# An antibody Fv against a Bacteroidales dehydratase

Target, 3-hydroxymyristoyl/3-hydroxydecanoyl-(acyl carrier protein) dehydratase: MNPYISHFQYPVYSGDSVLELIPQREPMVMVDKFFGIDDRDSFSGLTVTEGNLFCCNGILTEEGVIEHFAQSAAARIGFLFVQNNETVPVGFIGAVSKFSIHAYPRVGNELLTVVSIIQEVENITLAGVKSWVEDELIAEGELKIYLNK

Starting Fv: VH: DVQLQESGPSLVKPSQTLSLTCSVTGDFSPSDYWSWIRKFPGNRLEYMGYVESQGKAEYNPSLKSRISITRDTSKNQYYLDLNSVTTEDTATYYCANDDFEYWGQGTLVTVSA VL: DIVLTQSPATLSVTPGNSVSLSCRASQSISYYFHWYQQKSHESPRLLIKAASILVSGIPSRFSGSGSGTDFTLSINSVETEDFGMYFCQQLYEPPYTFGGGTKLEIK

The site centres on target residues Phe8 to Ser17, bordered by a helical patch (Phe79, Val82, Gln83) and strands carrying Asp32, Lys33, Thr47 and Glu110. Binder residues are labelled heavy or light, and numbering is sequential along each chain. All structures and binding outcomes are computed, and none has been measured.

## Heavy CDR3 and the light-chain face

The first design is heavy Asp99→Ile + light Ala50→Val. The aspartate hydrogen-bonds to target Ser17, and the alanine rests against target Phe79. This variant is predicted to bind much worse than the start. No reliable complex emerges; a lost polar contact or crowding by the branched side chains could be responsible.

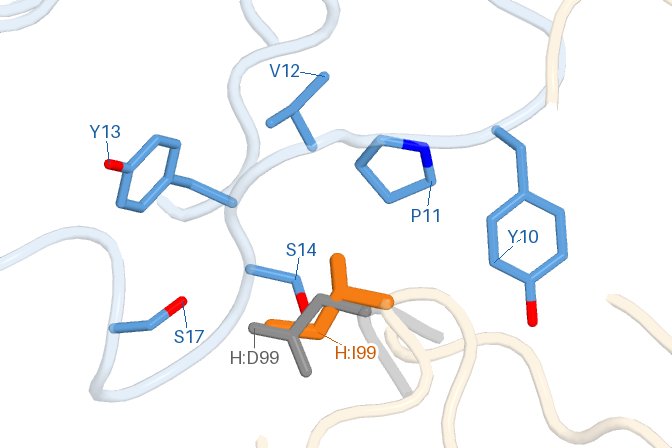
Heavy Asp99→Ile overlaid on the earlier pose near target Ser14 and Ser17, with the old side chain gray, the new one orange and target residues blue. Here and below, any dashes link polar atoms that lie close in one sampled model; the discussion ignores those that don't recur across predictions.

Heavy Asp99→Asn + light Tyr31→Phe revisits the Ser17 contact and alters a tyrosine that lies against target Phe79 and hydrogen-bonds to the target Ile37 backbone. The pair is expected to make binding much weaker. Its placement is uncertain, though phenylalanine necessarily lacks the hydroxyl for that bond.

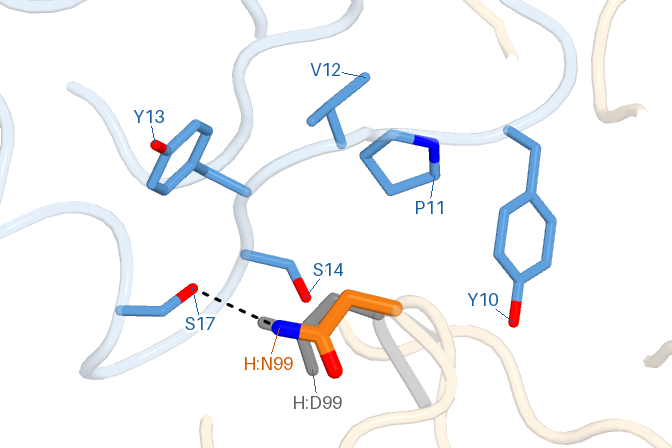
Heavy Asp99→Asn near target Ser14 and Ser17.

Next comes heavy Asp98→Asn + light Ile53→Val. The aspartate contacts target Tyr10 and Pro11 and hydrogen-bonds to Ser14, while the isoleucine covers target Tyr13, Phe79, Val82 and Gln83. With both applied, predicted binding is greatly reduced. The model finds no dependable pose, but valine may fill the hydrophobic patch less well.

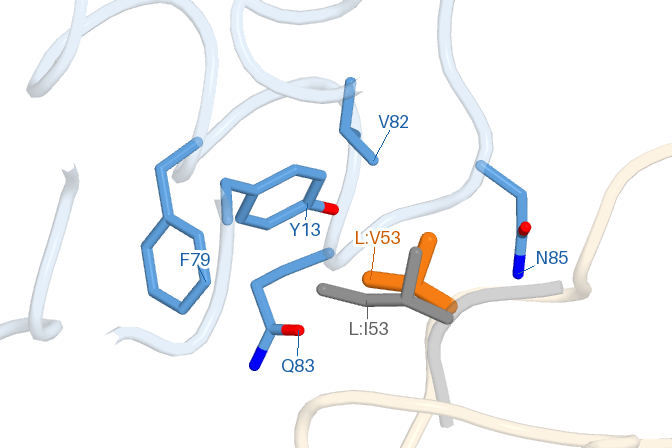
Light Ile53→Val beside target Tyr13, Phe79, Val82 and Gln83.

## The rim of the interface

Heavy Ser29→Pro + light Pro94→Ser changes residues that only graze target Asp16 and Gln9, respectively. Our model suggests that this severely hinders recognition, and it yields no trustworthy complex. Such light contacts explain little; adding and removing proline may reshape the loops.

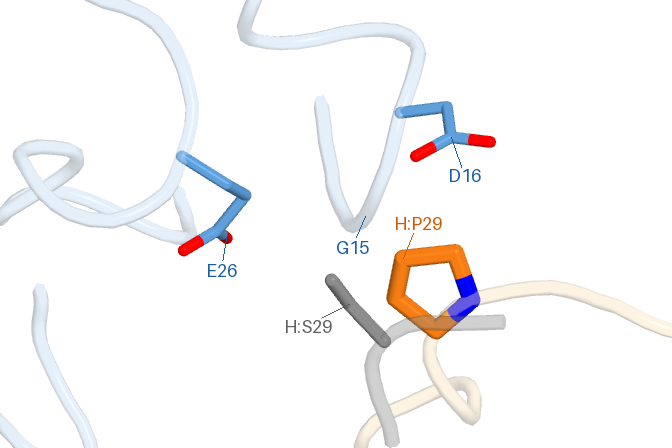
Heavy Ser29→Pro near target Gly15 and Asp16.

In heavy Ser53→Pro + light Tyr92→Phe, the serine has no persistent target contact and the tyrosine just brushes target Gln9. The variant is predicted to bind much worse. Its pose is unresolved, and the original contacts do not explain the loss.

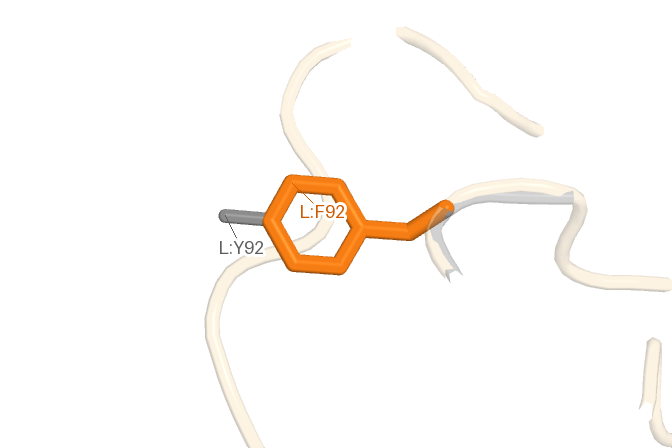
Light Tyr92→Phe overlaid on the earlier pose, with no target residue close enough to draw.

## Around target Tyr10

Heavy Asp98→Gly + heavy Asp99→Ser replaces both aspartates facing target Tyr10, Pro11, Ser14 and Ser17. Together they are expected to make binding much tighter, and this design becomes the running best. The heavy Gly98 backbone hydrogen-bonds to target Tyr10, while heavy Ser99 lightly touches target Ser14 and Ser17. Heavy CDR1 gains contacts with target Ser14, Gly15 and Asp32, although heavy Ser35 loses its bond to target Tyr10 and light Lys49 leaves target Val12. Small, neutral residues plausibly let the loop settle against an acidic neighbourhood. Charge removal alone may be insufficient, since both asparagine designs fared poorly, albeit with other substitutions present.

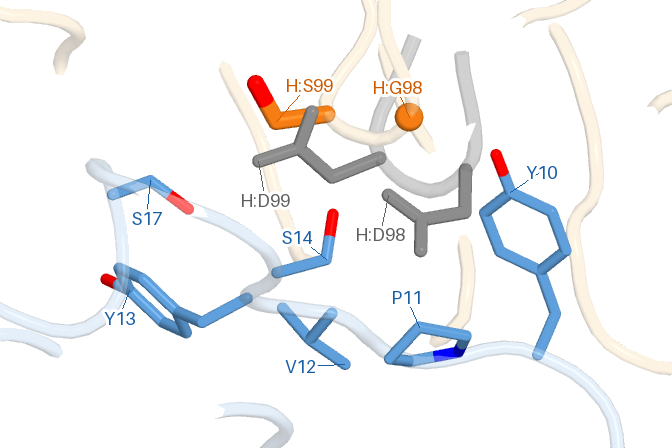
Heavy Asp98→Gly + heavy Asp99→Ser along target Tyr10 to Ser14 and Ser17.

On that background, heavy Phe28→Val + light Tyr31→Phe alters a marginal contact with target Asp16 and the tyrosine bonded to target Ile37. Computed binding is much reduced, with no credible pose. Losing the hydroxyl may again matter, but heavy Phe28 could also be supporting its own loop.

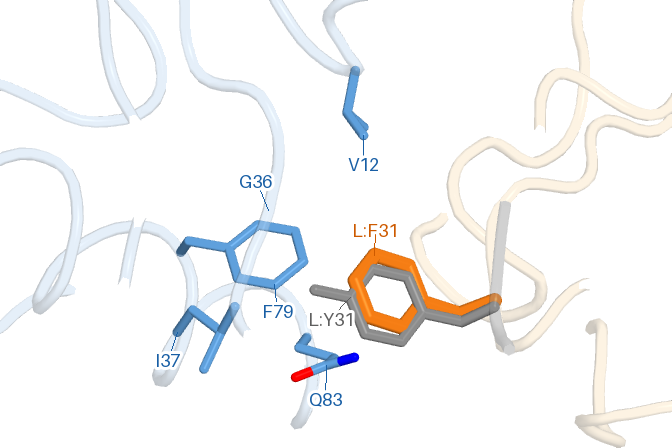
Light Tyr31→Phe near target Ile37 and Phe79.

Heavy Gly98→Arg + heavy Glu101→Gln changes the glycine bonded to target Tyr10 and a glutamate near the like-charged target Glu20. Our model suggests that recognition suffers greatly. No convincing complex forms, perhaps because arginine needs more room than any relief of repulsion can repay.

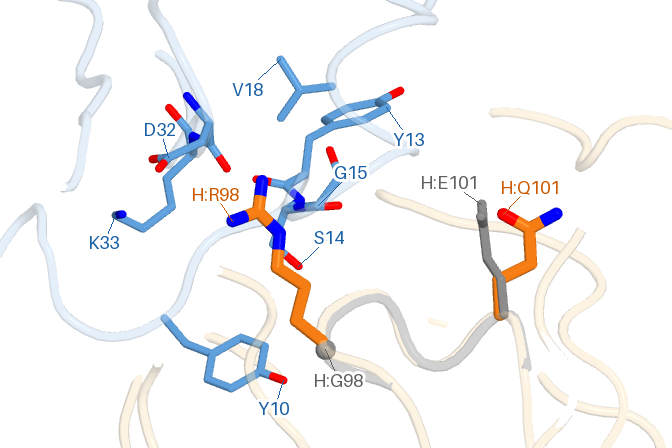
Heavy Gly98→Arg + heavy Glu101→Gln overlaid on the earlier pose near target Tyr10, Ser14 and Asp32.

Heavy Phe100→Tyr + light Leu91→Ile modifies two residues that sit against target Tyr10. This variant is predicted to bind better and becomes the running best. Both keep that contact, and light Ile91 also reaches target Val12. Its different branching may improve the nonpolar fit, although the two contributions cannot be separated.

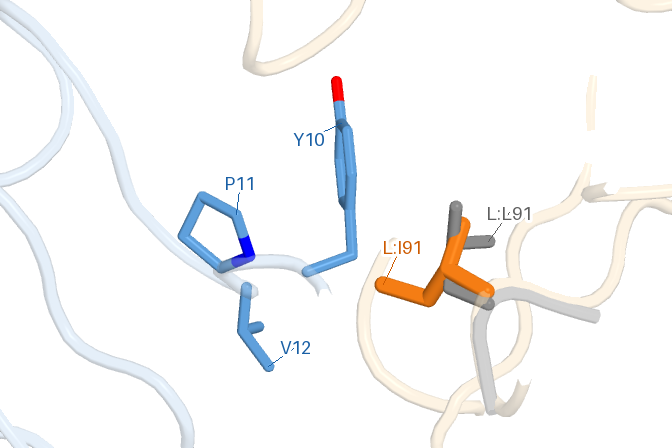
Light Leu91→Ile beside target Tyr10, Pro11 and Val12.

## The CDR1 loops and light-chain contacts

The next design is heavy Asp32→Thr + light Tyr32→Lys. The aspartate hydrogen-bonds to target Ser14 and contacts Gly15; the tyrosine touches target Val12 and bonds to the Phe35 backbone. These substitutions are expected to weaken binding. Lysine preserves both of the tyrosine's contacts, but threonine only skims its partners. The lost Ser14 bond may outweigh new bonds from heavy Ser29 to target Asp16 and heavy Tyr100 to target Tyr10.

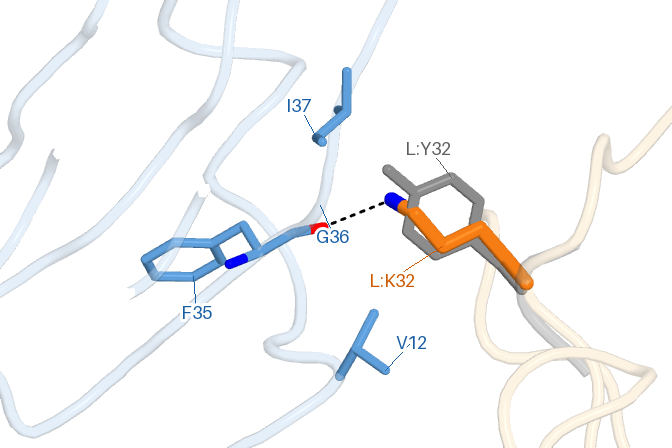
Light Tyr32→Lys near target Val12 and Phe35.

Light Lys49→His + light Ile91→Arg replaces a framework lysine, which contacts target Tyr13 and forms a salt bridge with Glu20, and the isoleucine against target Tyr10 and Val12. With both applied, modelled binding is sharply reduced. No pose is dependable, but histidine is unlikely to sustain the bridge, and arginine brings charge to a nonpolar contact.

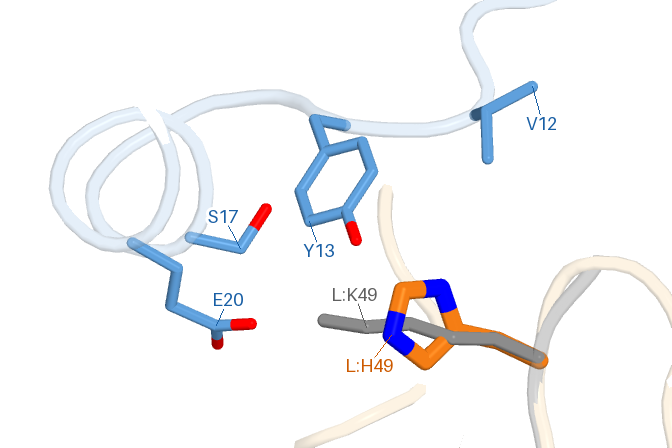
Light Lys49→His overlaid on the earlier pose near target Tyr13 and Glu20.

Light Ile53→Met + light Ile91→Phe changes the isoleucines covering target Phe79, Val82 and Gln83 and target Tyr10 and Val12, respectively. Our model suggests that this strongly hinders recognition, leaving the placement uncertain. Both replacements are hydrophobic, so shape may be the difficulty.

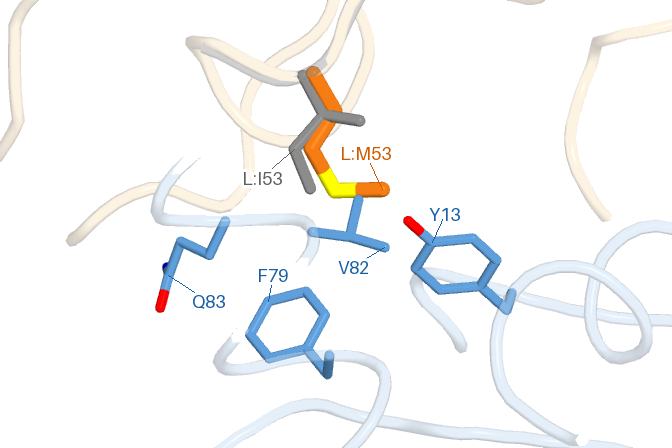
Light Ile53→Met overlaid on the earlier pose near target Phe79, Val82 and Gln83.

Light Tyr31→Ala + light Tyr96→His replaces the tyrosine at target Ile37 and Phe79 and another against target Tyr10. The variant is predicted to bind much worse. Histidine retains its contact, whereas alanine makes no steady one, a likely source of the loss. Heavy CDR1 also rearranges its contacts, and heavy Glu52 approaches the like-charged target Glu110.

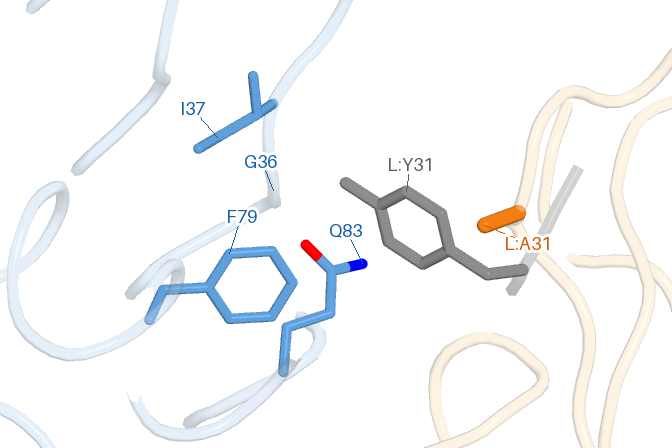
Light Tyr31→Ala near target Ile37 and Phe79.

## The heavy chain near target Glu110

Heavy Glu52→Arg + heavy Ser53→Tyr changes a glutamate with no steady target contact and a serine that grazes target Thr47. The pair is expected to tighten binding, and it becomes the running best. Arginine forms a salt bridge with target Glu110 and hydrogen-bonds to the Phe8 backbone, while tyrosine lies against target Thr47 and Gly108. Heavy CDR1 trades several contacts. Complementary charge and added surface coverage may both contribute.

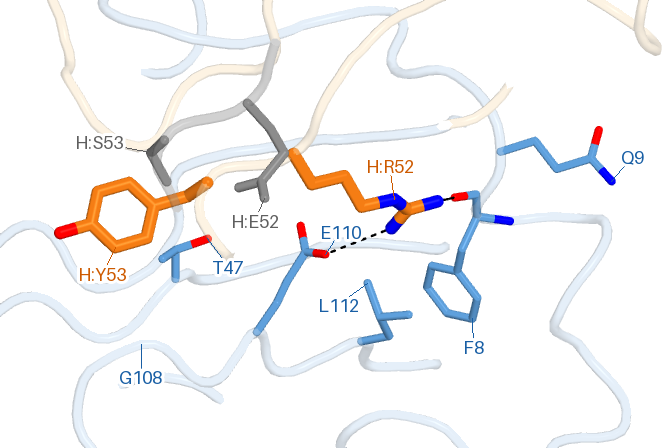
Heavy Glu52→Arg + heavy Ser53→Tyr near target Phe8, Thr47, Gly108 and Glu110.

Heavy Tyr33→Trp + light Tyr31→Thr alters a tyrosine contacting target Pro11, Lys33, Phe35 and Glu110, along with the one at target Ile37 and Phe79. With both applied, predicted binding is reduced. Tryptophan keeps those contacts and adds target Phe8 and Gln9, but threonine merely brushes target Gln83. Despite some gains elsewhere, heavy CDR1 loses contacts with target Ser14 and Gly15. Either this shift or the lost light-chain tyrosine could explain the result.

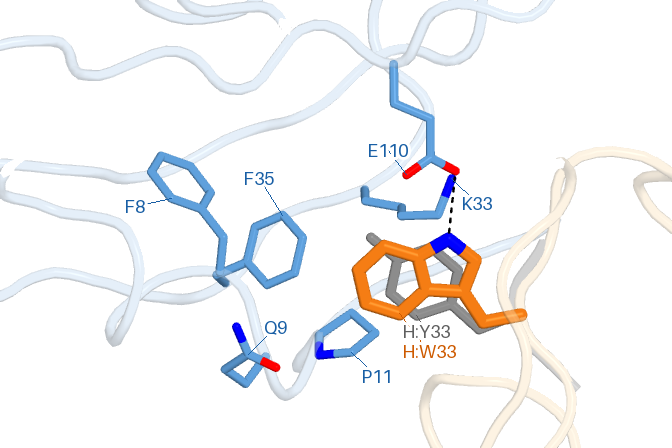
Heavy Tyr33→Trp among target Phe8, Gln9, Pro11, Lys33, Phe35 and Glu110.

## What the target wants

The best design carries heavy Glu52→Arg + Ser53→Tyr + Asp98→Gly + Asp99→Ser + Phe100→Tyr, with light Leu91→Ile. It is predicted to bind much better than the start, through a confidently modelled interface.

Final Fv: VH: DVQLQESGPSLVKPSQTLSLTCSVTGDFSPSDYWSWIRKFPGNRLEYMGYVRYQGKAEYNPSLKSRISITRDTSKNQYYLDLNSVTTEDTATYYCANGSYEYWGQGTLVTVSA VL: DIVLTQSPATLSVTPGNSVSLSCRASQSISYYFHWYQQKSHESPRLLIKAASILVSGIPSRFSGSGSGTDFTLSINSVETEDFGMYFCQQIYEPPYTFGGGTKLEIK

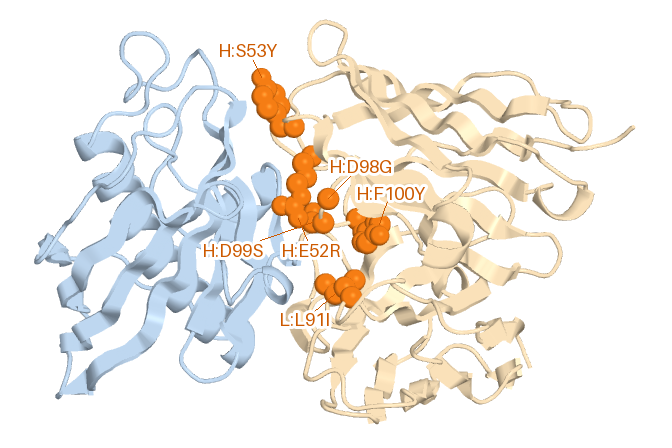
The final complex, with the target pale blue, the binder pale orange and side chains that differ from the start as orange spheres.

The predictions favor small, neutral residues at heavy 98 and 99, with aromatics at heavy 50, heavy 100 and light 96 around target Tyr10. Along the strands, they favor heavy Arg52 opposite target Glu110, tyrosines at heavy 33 and 53, and heavy Asp32 bonding to target Ser14.

On the light chain, they favor isoleucine at 91 against target Val12, Ala50 and Ile53 on the target Phe79 patch, and Lys49 opposite target Glu20. Light Tyr31 supplies both a ring and a hydrogen bond, and every design replacing it is predicted to bind worse.

Changes to avoid appear to include bulk at heavy 98 or 99, charge or a large ring at light 91, and proline changes in the rim loops. Because every substitution was made in a pair, these preferences remain inferences for any single position.